# Fitting a minibinder to the face of a cupin domain

The surface this binder covered was a stretch of β-sheet, lined with valines and aromatic rings and bordered by loops. It belonged to an (S)-ureidoglycine aminohydrolase cupin domain-containing protein. All the structures and binding changes described here were computed, not measured.

Target sequence: MQSVTKLPPTEGVEPSTADLGGWVVTEGSPAMKTWVLHTSKDGTMVSGIWECTKGSYHATYTAYEYVVLIKGRIVITPDGGAPVTVKAGDAFVVEKDFKGTWKIEEDVRKHFDFVVG

Starting binder, a helical design of 92 residues: NEIVERIMRLADLDPEDARREIVDVVDELDEEYSEEELKEIFRAVVKIAKENPGQKGIVKVFQDGMEVAQEQGKPILLRLFATYLVMLLGIQ

Computed backbone of the complex, before any changes:
């Protein structure tokens, strides 16, 4: 039984590009691409790649996310809280039920895990 | 679309009943629709969920769909359920 899975590259894989309206654009014309690349055996975690172009969103989360930022720079400001700047090479987490603004200052590529179960 | 309506009805069922019925829904999705058609179906479901933001049962439906698709070895459906679940969770 295989317990280690190498994730495929995203080259040639069509991403989801749905702007589904839960995030509210606050600056520019940011656009996202999402690749879901792996689901854990017990179904509780989903792993993938996200890209987003420059701009700002107000975001609402309903799940915990772990991120490694590969490219770009983001200022993340929780509602009522202090801004956090993350850049390429950083890792960060977003707690379940987070609400706040993401300002994408340079086009972003991130590796993510969502806790879905 | 009849399948879209059927999926949305699962969100209103008791979780145990919804879990039993989604097995049949996953079979139908796998057997009757191309990947392109499945994307359209899931887009429509997410659109309806967005229009009814108090409706929380649809997230559980997608979670159950992932589990069933994984148990049955249906990787295209697993990916689609997971993709649209990520969108639902990140939007809500």
């Amino acid at each position: 039984m295989q317990s280690v899975t190498k994730l495929p590259p995203t080259e040639g894989v069509e991403p989801s590009t749905a702007d589904l309206g839960g995030w509210v654009v606050t600056e520019g014309s940011p656009a996202m691409k999402t690749w879901v690349l792996h689901t854990s055996k017990d179904g509780t975690m989903v792993s993938g790649i996200w890209e987003c172009t420059k701009g700002s969103y107000h975001a609402t989360y309903t799940a915990y996310e772990y991120v490694v930022l590969i490219k770009g720079r983001i200022v993340i400001t929780p509602d009522g809280g202090a801004p956090v700047t993350v850049k390429a090479g950083d890792a960060f987490v977003v707690e379940k039920d987070f609400k706040g603004t993401w300002k994408i200052e340079e086009d972003v590529r991130k590796h993510f895990d969502f806790v879905v179960g | 679309n009849e399948i879209v309506e059927r999926i949305m009805r699962l969100a209103d069922l008791d979780p145990e009943d919804a879990r039993r019925e989604i097995v049949d829904v996953v079979d139908e999705l796998d057997e009757e629709y191309s990947e392109e058609e499945l994307k359209e179906i899931f887009r429509a479901v997410v659109k309806i969920a967005k229009e009814n933001p108090g409706q929380k049962g649809i997230v559980k439906v997608f979670q159950d769909g992932m589990e069933v698709a994984q148990e049955q070895g249906k990787p295209i459906l697993l990916r689609l359920f997971a993709t649209y679940l990520v969108m639902l969770l990140g939007i809500q």

The binder's helix 5 lay across target Val36, Val46 and Phe114 and ended in a short tail, while helices 3 and 4 reached the surrounding loops. Each variant was made from the running best, and its mutations were kept only if predicted binding improved. Below, mutated residues are always the binder's, and the residues they touch are the target's.

## Helix 5 and the sheet

The first variant combined Ala82→Tyr and Leu85→Pro. The alanine had rested on target Val46 and the leucine on Val116. Predicted binding was worse than that of the starting design, and the binder could not be placed reliably. Proline lacks the backbone hydrogen a helix needs, and tyrosine may have been too bulky, so either could have been responsible.

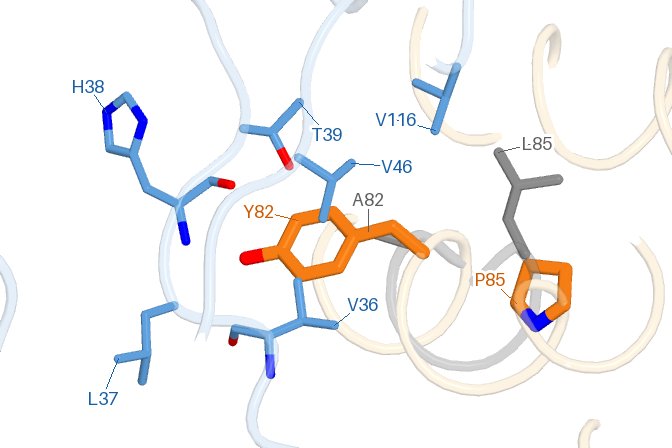
Ala82→Tyr and Leu85→Pro laid onto the earlier pose, with old side chains gray, new ones orange, and target residues, including Val46 and Val116, blue. In every panel, a dashed line is a polar contact in that particular model; a bond that most other predictions lack is treated as absent in the text.

Next came Arg79→Tyr, Ala82→Ile and Val86→Met. Arg79 had grazed target Val36, Ala82 had met Val46, and Val86 had sat against Val46 and Phe114. The set was predicted to hurt binding. No dependable arrangement emerged, perhaps because this face of the helix had little room for so much added bulk.

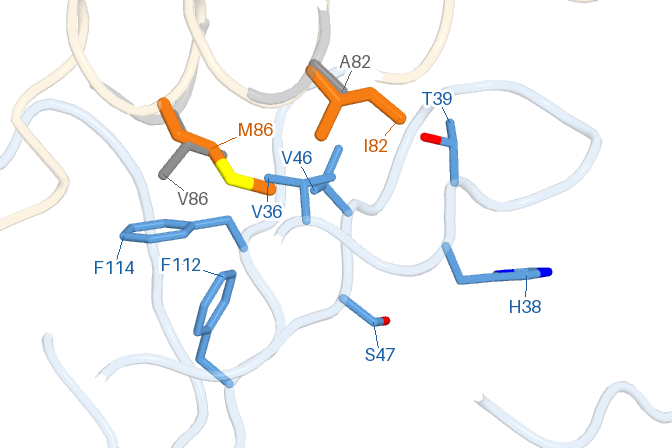
Val86→Met and Ala82→Ile laid onto the earlier pose, near target Val36, Val46 and Phe114.

Met87→Phe and Ile91→Val replaced a methionine lying against target Ser16, Ala18 and Leu20 and an isoleucine touching Gly22. The model said the pair strengthened the interface, making this the running best. Phe87 kept the methionine's partners and added Thr34, while Val91 and binder Leu89 both reached target Phe114. Fuller coverage of nonpolar surface probably helped, though neither mutation was tested alone.

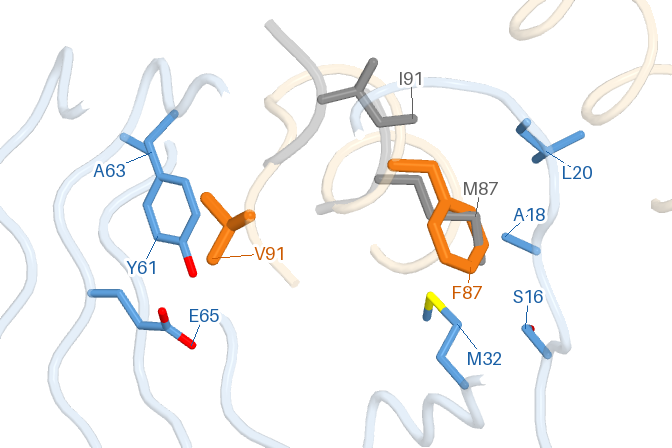
Ile91→Val and Met87→Phe, with the old binder laid onto the new pose, near target Ser16, Leu20 and Tyr61.

Gln63→Ile and Val86→Thr altered a glutamine hydrogen-bonded to the backbone of target Val116 and the valine over Val46 and Phe114. This variant was expected to engage the target less tightly than the running best. Its position was uncertain, but isoleucine cannot make that side-chain hydrogen bond, and threonine would bring a hydroxyl into a greasy patch.

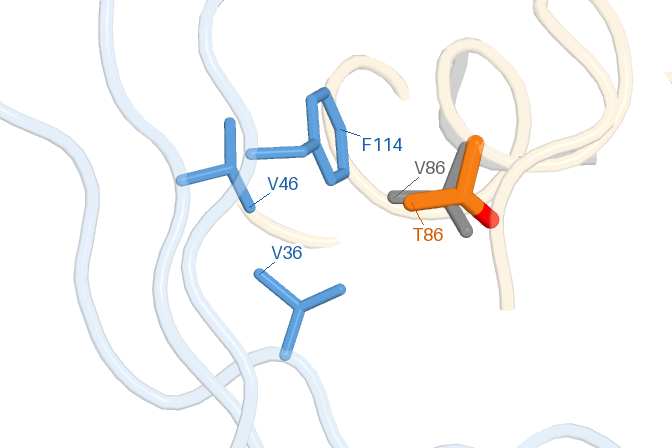
Val86→Thr beside target Val36, Val46 and Phe114.

Arg43→Glu came with Val86→Leu. The arginine had formed a salt bridge with target Asp19 and leaned on Leu20, while the valine had covered Val46 and Phe114. The variant roughly matched the running best in the prediction and was not kept. Leu86 additionally reached Phe112, whereas Glu43 held on to Leu20 but lost the salt bridge. A gain and a loss may have cancelled.

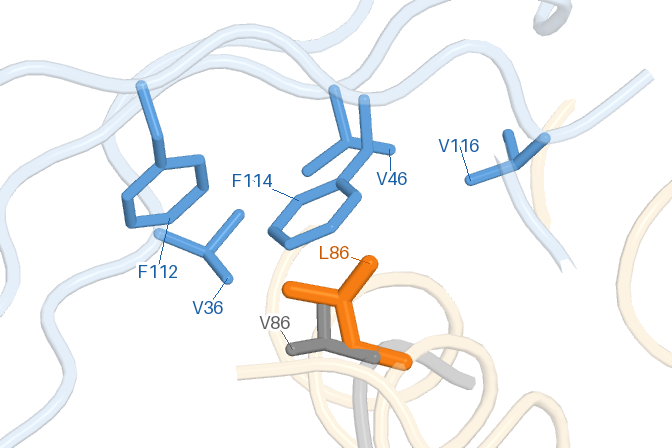
Val86→Leu among target Val46, Phe112 and Phe114.

## The tail and its aromatic neighbors

Ala82→Arg and Val91→Gln changed an alanine that only skimmed target Val36, Thr39 and Val46, and a valine resting on Phe114. Computed binding was worse than that of the running best, with no trustworthy placement. Both mutations put longer, polar side chains beside nonpolar surface, where shedding their water would probably be costly.

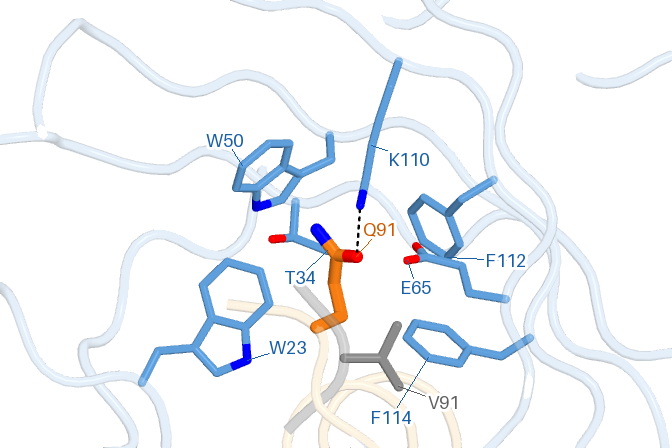
Val91→Gln near target Trp50, Phe112 and Phe114.

Glu67→Ile, Leu85→Val and Gln92→His followed. Glu67 had lacked a steady partner, Leu85 had touched target Val116, and Gln92 had lain against Trp50 while its backbone hydrogen-bonded to Lys110. Together they helped predicted binding and were carried forward.

His92 now met Trp50, Phe112 and Phe114 and hydrogen-bonded to Glu65, Ile67 reached Asp42, and Val85 retained Val116. Histidine's flat, polar ring plausibly suited an aromatic pocket with an acid beside it, although its share of the gain could not be separated.

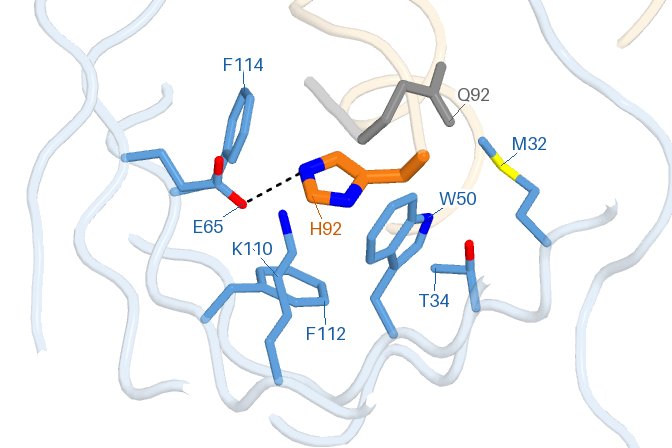
Gln92→His among target Trp50, Glu65, Phe112 and Phe114.

Another variant carried Gln63→Ala, Leu88→Phe and Val91→Phe. By now Gln63 touched target Gly43, Leu88 brushed Thr62, and Val91 nestled among Gly22, Trp23, Tyr57 and Ala59. The model said these mutations greatly weakened the interface, and it could not settle on a pose. A ring may have overfilled the valine's niche, but there were no reliable contacts to confirm it.

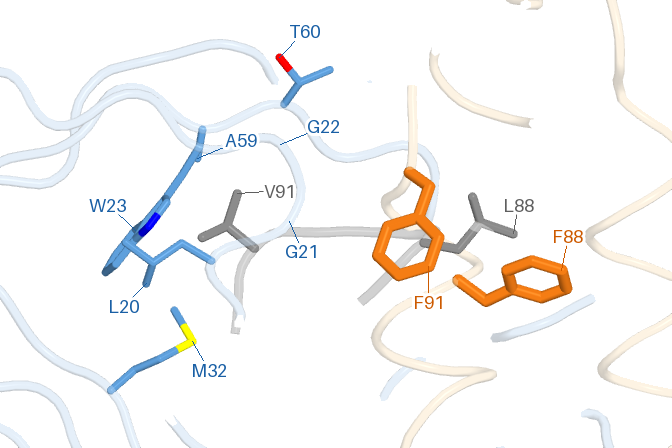
Val91→Phe and Leu88→Phe laid onto the earlier pose, near target Gly22, Trp23 and Ala59.

Phe87→Leu and Gly90→Ala replaced a ring touching target Ser16 and Thr34 and a glycine loosely adjoining Thr60, Tyr61 and Phe114. The binder bearing them was predicted to hold the target less tightly than the running best. Leu87 met Leu20 instead, and Ala90 settled against Tyr61 and Phe114. Losing the broad ring may have cost more than the new methyl group supplied.

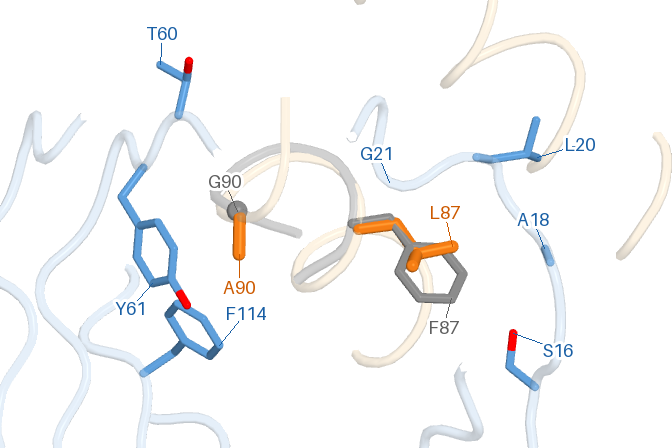
Phe87→Leu and Gly90→Ala with target Ser16, Leu20, Tyr61 and Phe114.

## Helices 4 and 5 and the surrounding loops

Ile67→Val and Arg79→Gln shortened an isoleucine lying against target Asp42 and an arginine with no consistent partner. This variant was computed to outbind the running best and took its place. Val67 still touched Asp42, and Gln79 hydrogen-bonded to the backbone of Val36. Binder Gln63 also gained a bond to the backbone of target Asp42. These links to exposed main chain were a likely source of the improvement.

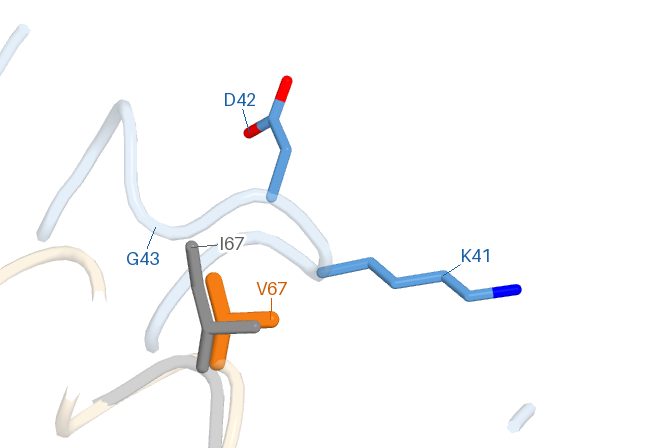
Ile67→Val beside target Lys41, Asp42 and Gly43.

Val67→Glu, Ala82→Tyr and His92→Arg were tried together. Val67 had touched target Asp42, Ala82 had skimmed Val36, Thr39 and Val46, and His92 had lain against Trp50 and Phe114. Predicted binding was far worse than that of the running best, and the complex was poorly defined. An acid beside Asp42, crowding at position 82 and the loss of the histidine ring were all plausible causes.

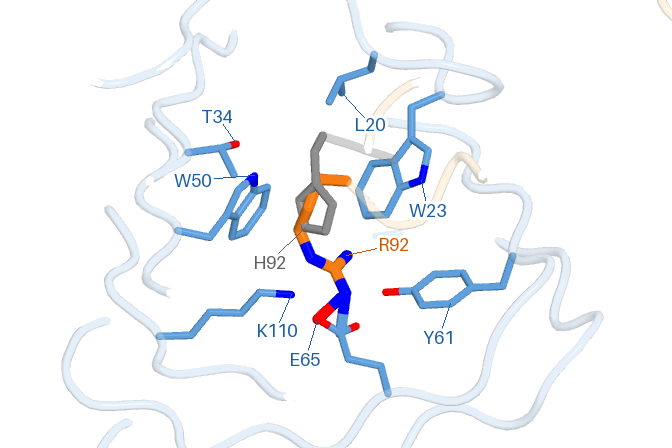
His92→Arg near target Trp50, Glu65 and Lys110.

Then came Arg43→Glu, Ala82→Gly and Gly90→Asn. Arg43 had leaned on target Leu20, while Ala82 made only glancing contact around Val36 and Val46, as did Gly90 around Tyr61. The combination hurt predicted binding. The binder shifted, with Glu43 still on Leu20, Gly82 grazing Val36 and Asn90 hydrogen-bonding to the backbone of Gly22. Binder Met66 lost target Gly43 and Val116, which may have outweighed the new polar contacts.

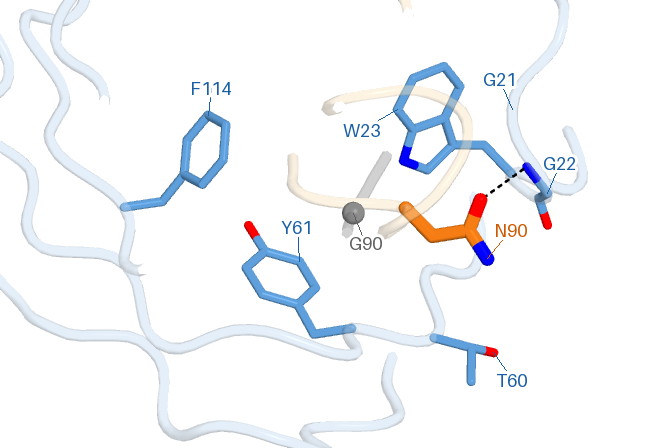
Gly90→Asn with target Gly22, Trp23 and Tyr61.

Gln79→Arg and Gly90→Asn changed the glutamine bonded to target Val36 and the same lightly engaged glycine. According to the model, the pair weakened the interface. Arg79 found no lasting partner, Asn90 stayed at the fringe, and binder Val91 lost target Trp23, Met32 and Tyr57. Both the missing hydrogen bond and a looser tail could have contributed.

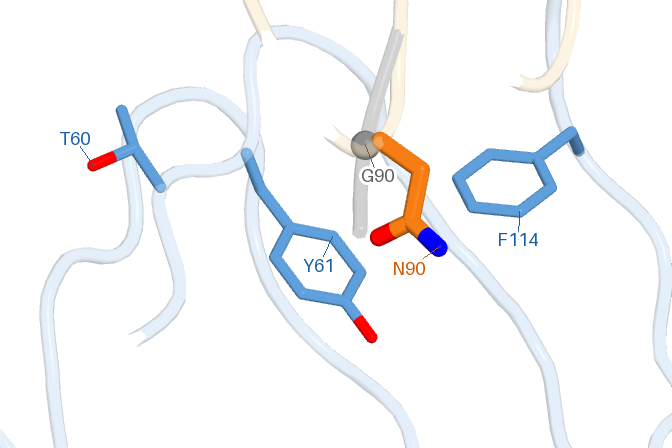
Gly90→Asn beside target Thr60, Tyr61 and Phe114.

Ala82→Gly, Val86→Leu and Gly90→Asn altered the two small, glancing residues along with the valine covering target Val36, Val46 and Phe114. This binder was predicted to engage the target more tightly than the running best, so all three mutations stayed. In a shifted pose, Leu86 lay on Phe112 and Phe114, Asn90 touched Gly22, and Gly82 brushed Val36. Binder Gln70 gained contact with target His38 and a hydrogen bond to the backbone of Thr39.

Each of these mutations had appeared earlier in a variant that brought no gain. Perhaps glycine made room for a pose that suited leucine, or perhaps their earlier companions, Glu43 and Arg79, had masked a benefit.

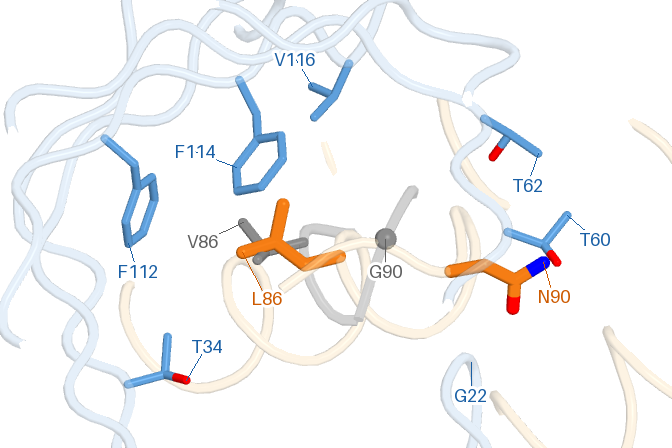
Val86→Leu and Gly90→Asn with target Gly22, Phe112 and Phe114.

## Along the strand from Thr34 to Thr39

Gln70→Ala, Gln79→Ile and Leu89→Pro each replaced a residue hydrogen-bonded to the target's backbone. Gln70 had bonded to Thr39, and Gln79 to Thr34 and Val36. Leu89 had bonded through its own backbone to Thr62 while touching Ala63 and Val116. The variant underperformed the running best by a wide margin in the prediction.

Ala70 only grazed Thr39, and Pro89 had no stable contact. Ile79 lay against Ser16, Trp35 and Val36, but that packing apparently could not make up for the lost hydrogen bonds and a proline in the helix.

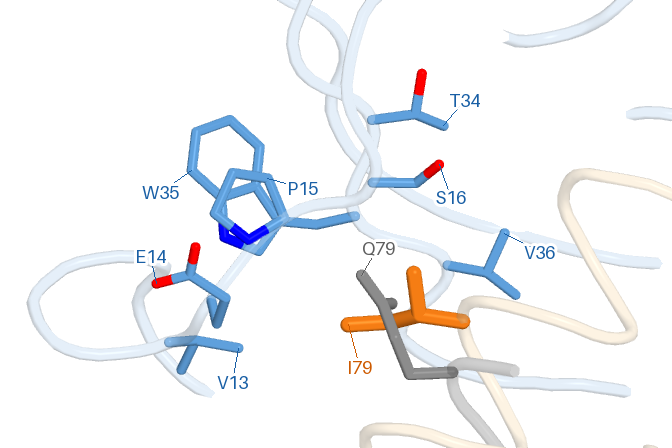
Gln79→Ile near target Ser16, Thr34, Trp35 and Val36.

Arg43→Glu, Gln70→Asn and Gln79→Arg changed the arginine on target Leu20 and the glutamines bonded to Thr39, Thr34 and Val36. Modelled binding was far worse than that of the running best, and no convincing placement emerged. Asparagine may have been too short to reach the strand, and arginine at position 79 had made little contact in earlier designs.

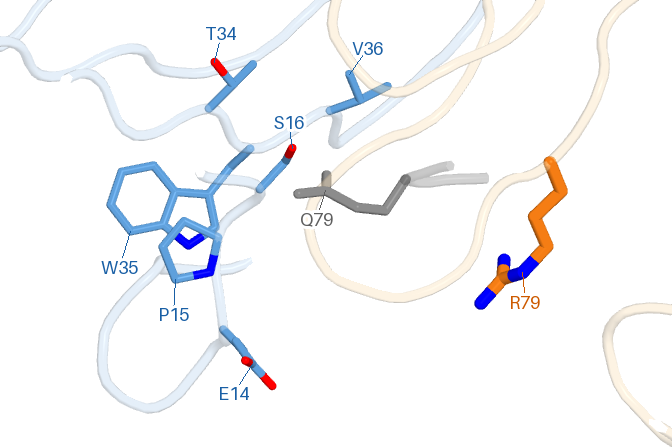
Gln79→Arg laid onto the earlier pose, near target Thr34, Trp35 and Val36.

## The whole interface

The best design overall was the variant that added Ala82→Gly, Val86→Leu and Gly90→Asn. It inherited Val67, Gln79, Val85, Phe87, Val91 and His92, and its predicted binding was far better than the starting design's, with a confidently modelled interface.

Final sequence: NEIVERIMRLADLDPEDARREIVDVVDELDEEYSEEELKEIFRAVVKIAKENPGQKGIVKVFQDGMVVAQEQGKPILLQLFGTYVLFLLNVH

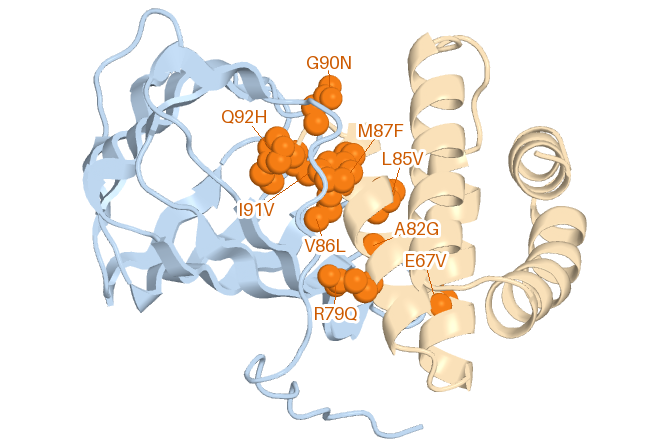
The final complex, with the target pale blue, the binder pale orange, and side chains that differ from the start as orange spheres.

The predictions favored a nonpolar center: binder Leu86 over target Phe112 and Phe114, an aromatic ring at 87 beside Ala18 and Leu20, a compact valine at 91, and histidine at 92 against Trp50. Around that center, they favored hydrogen bonds to the target's backbone, from glutamines at binder positions 63, 70 and 79 and from the main chain of Leu89. Because the mutations came in groups, these are preferences for combinations, and Leu86 came out ahead only alongside Gly82 and Asn90.

The same predictions argued for keeping position 82 small and helix 5 free of proline. Variants also fared worse when they introduced threonine at 86, glutamine or phenylalanine at 91, or arginine at 92, or when they restored glutamate at 67 or arginine at 79. In the models, this target preferred closely fitted packing on its sheet, with neutral hydrogen-bonding side chains around the rim.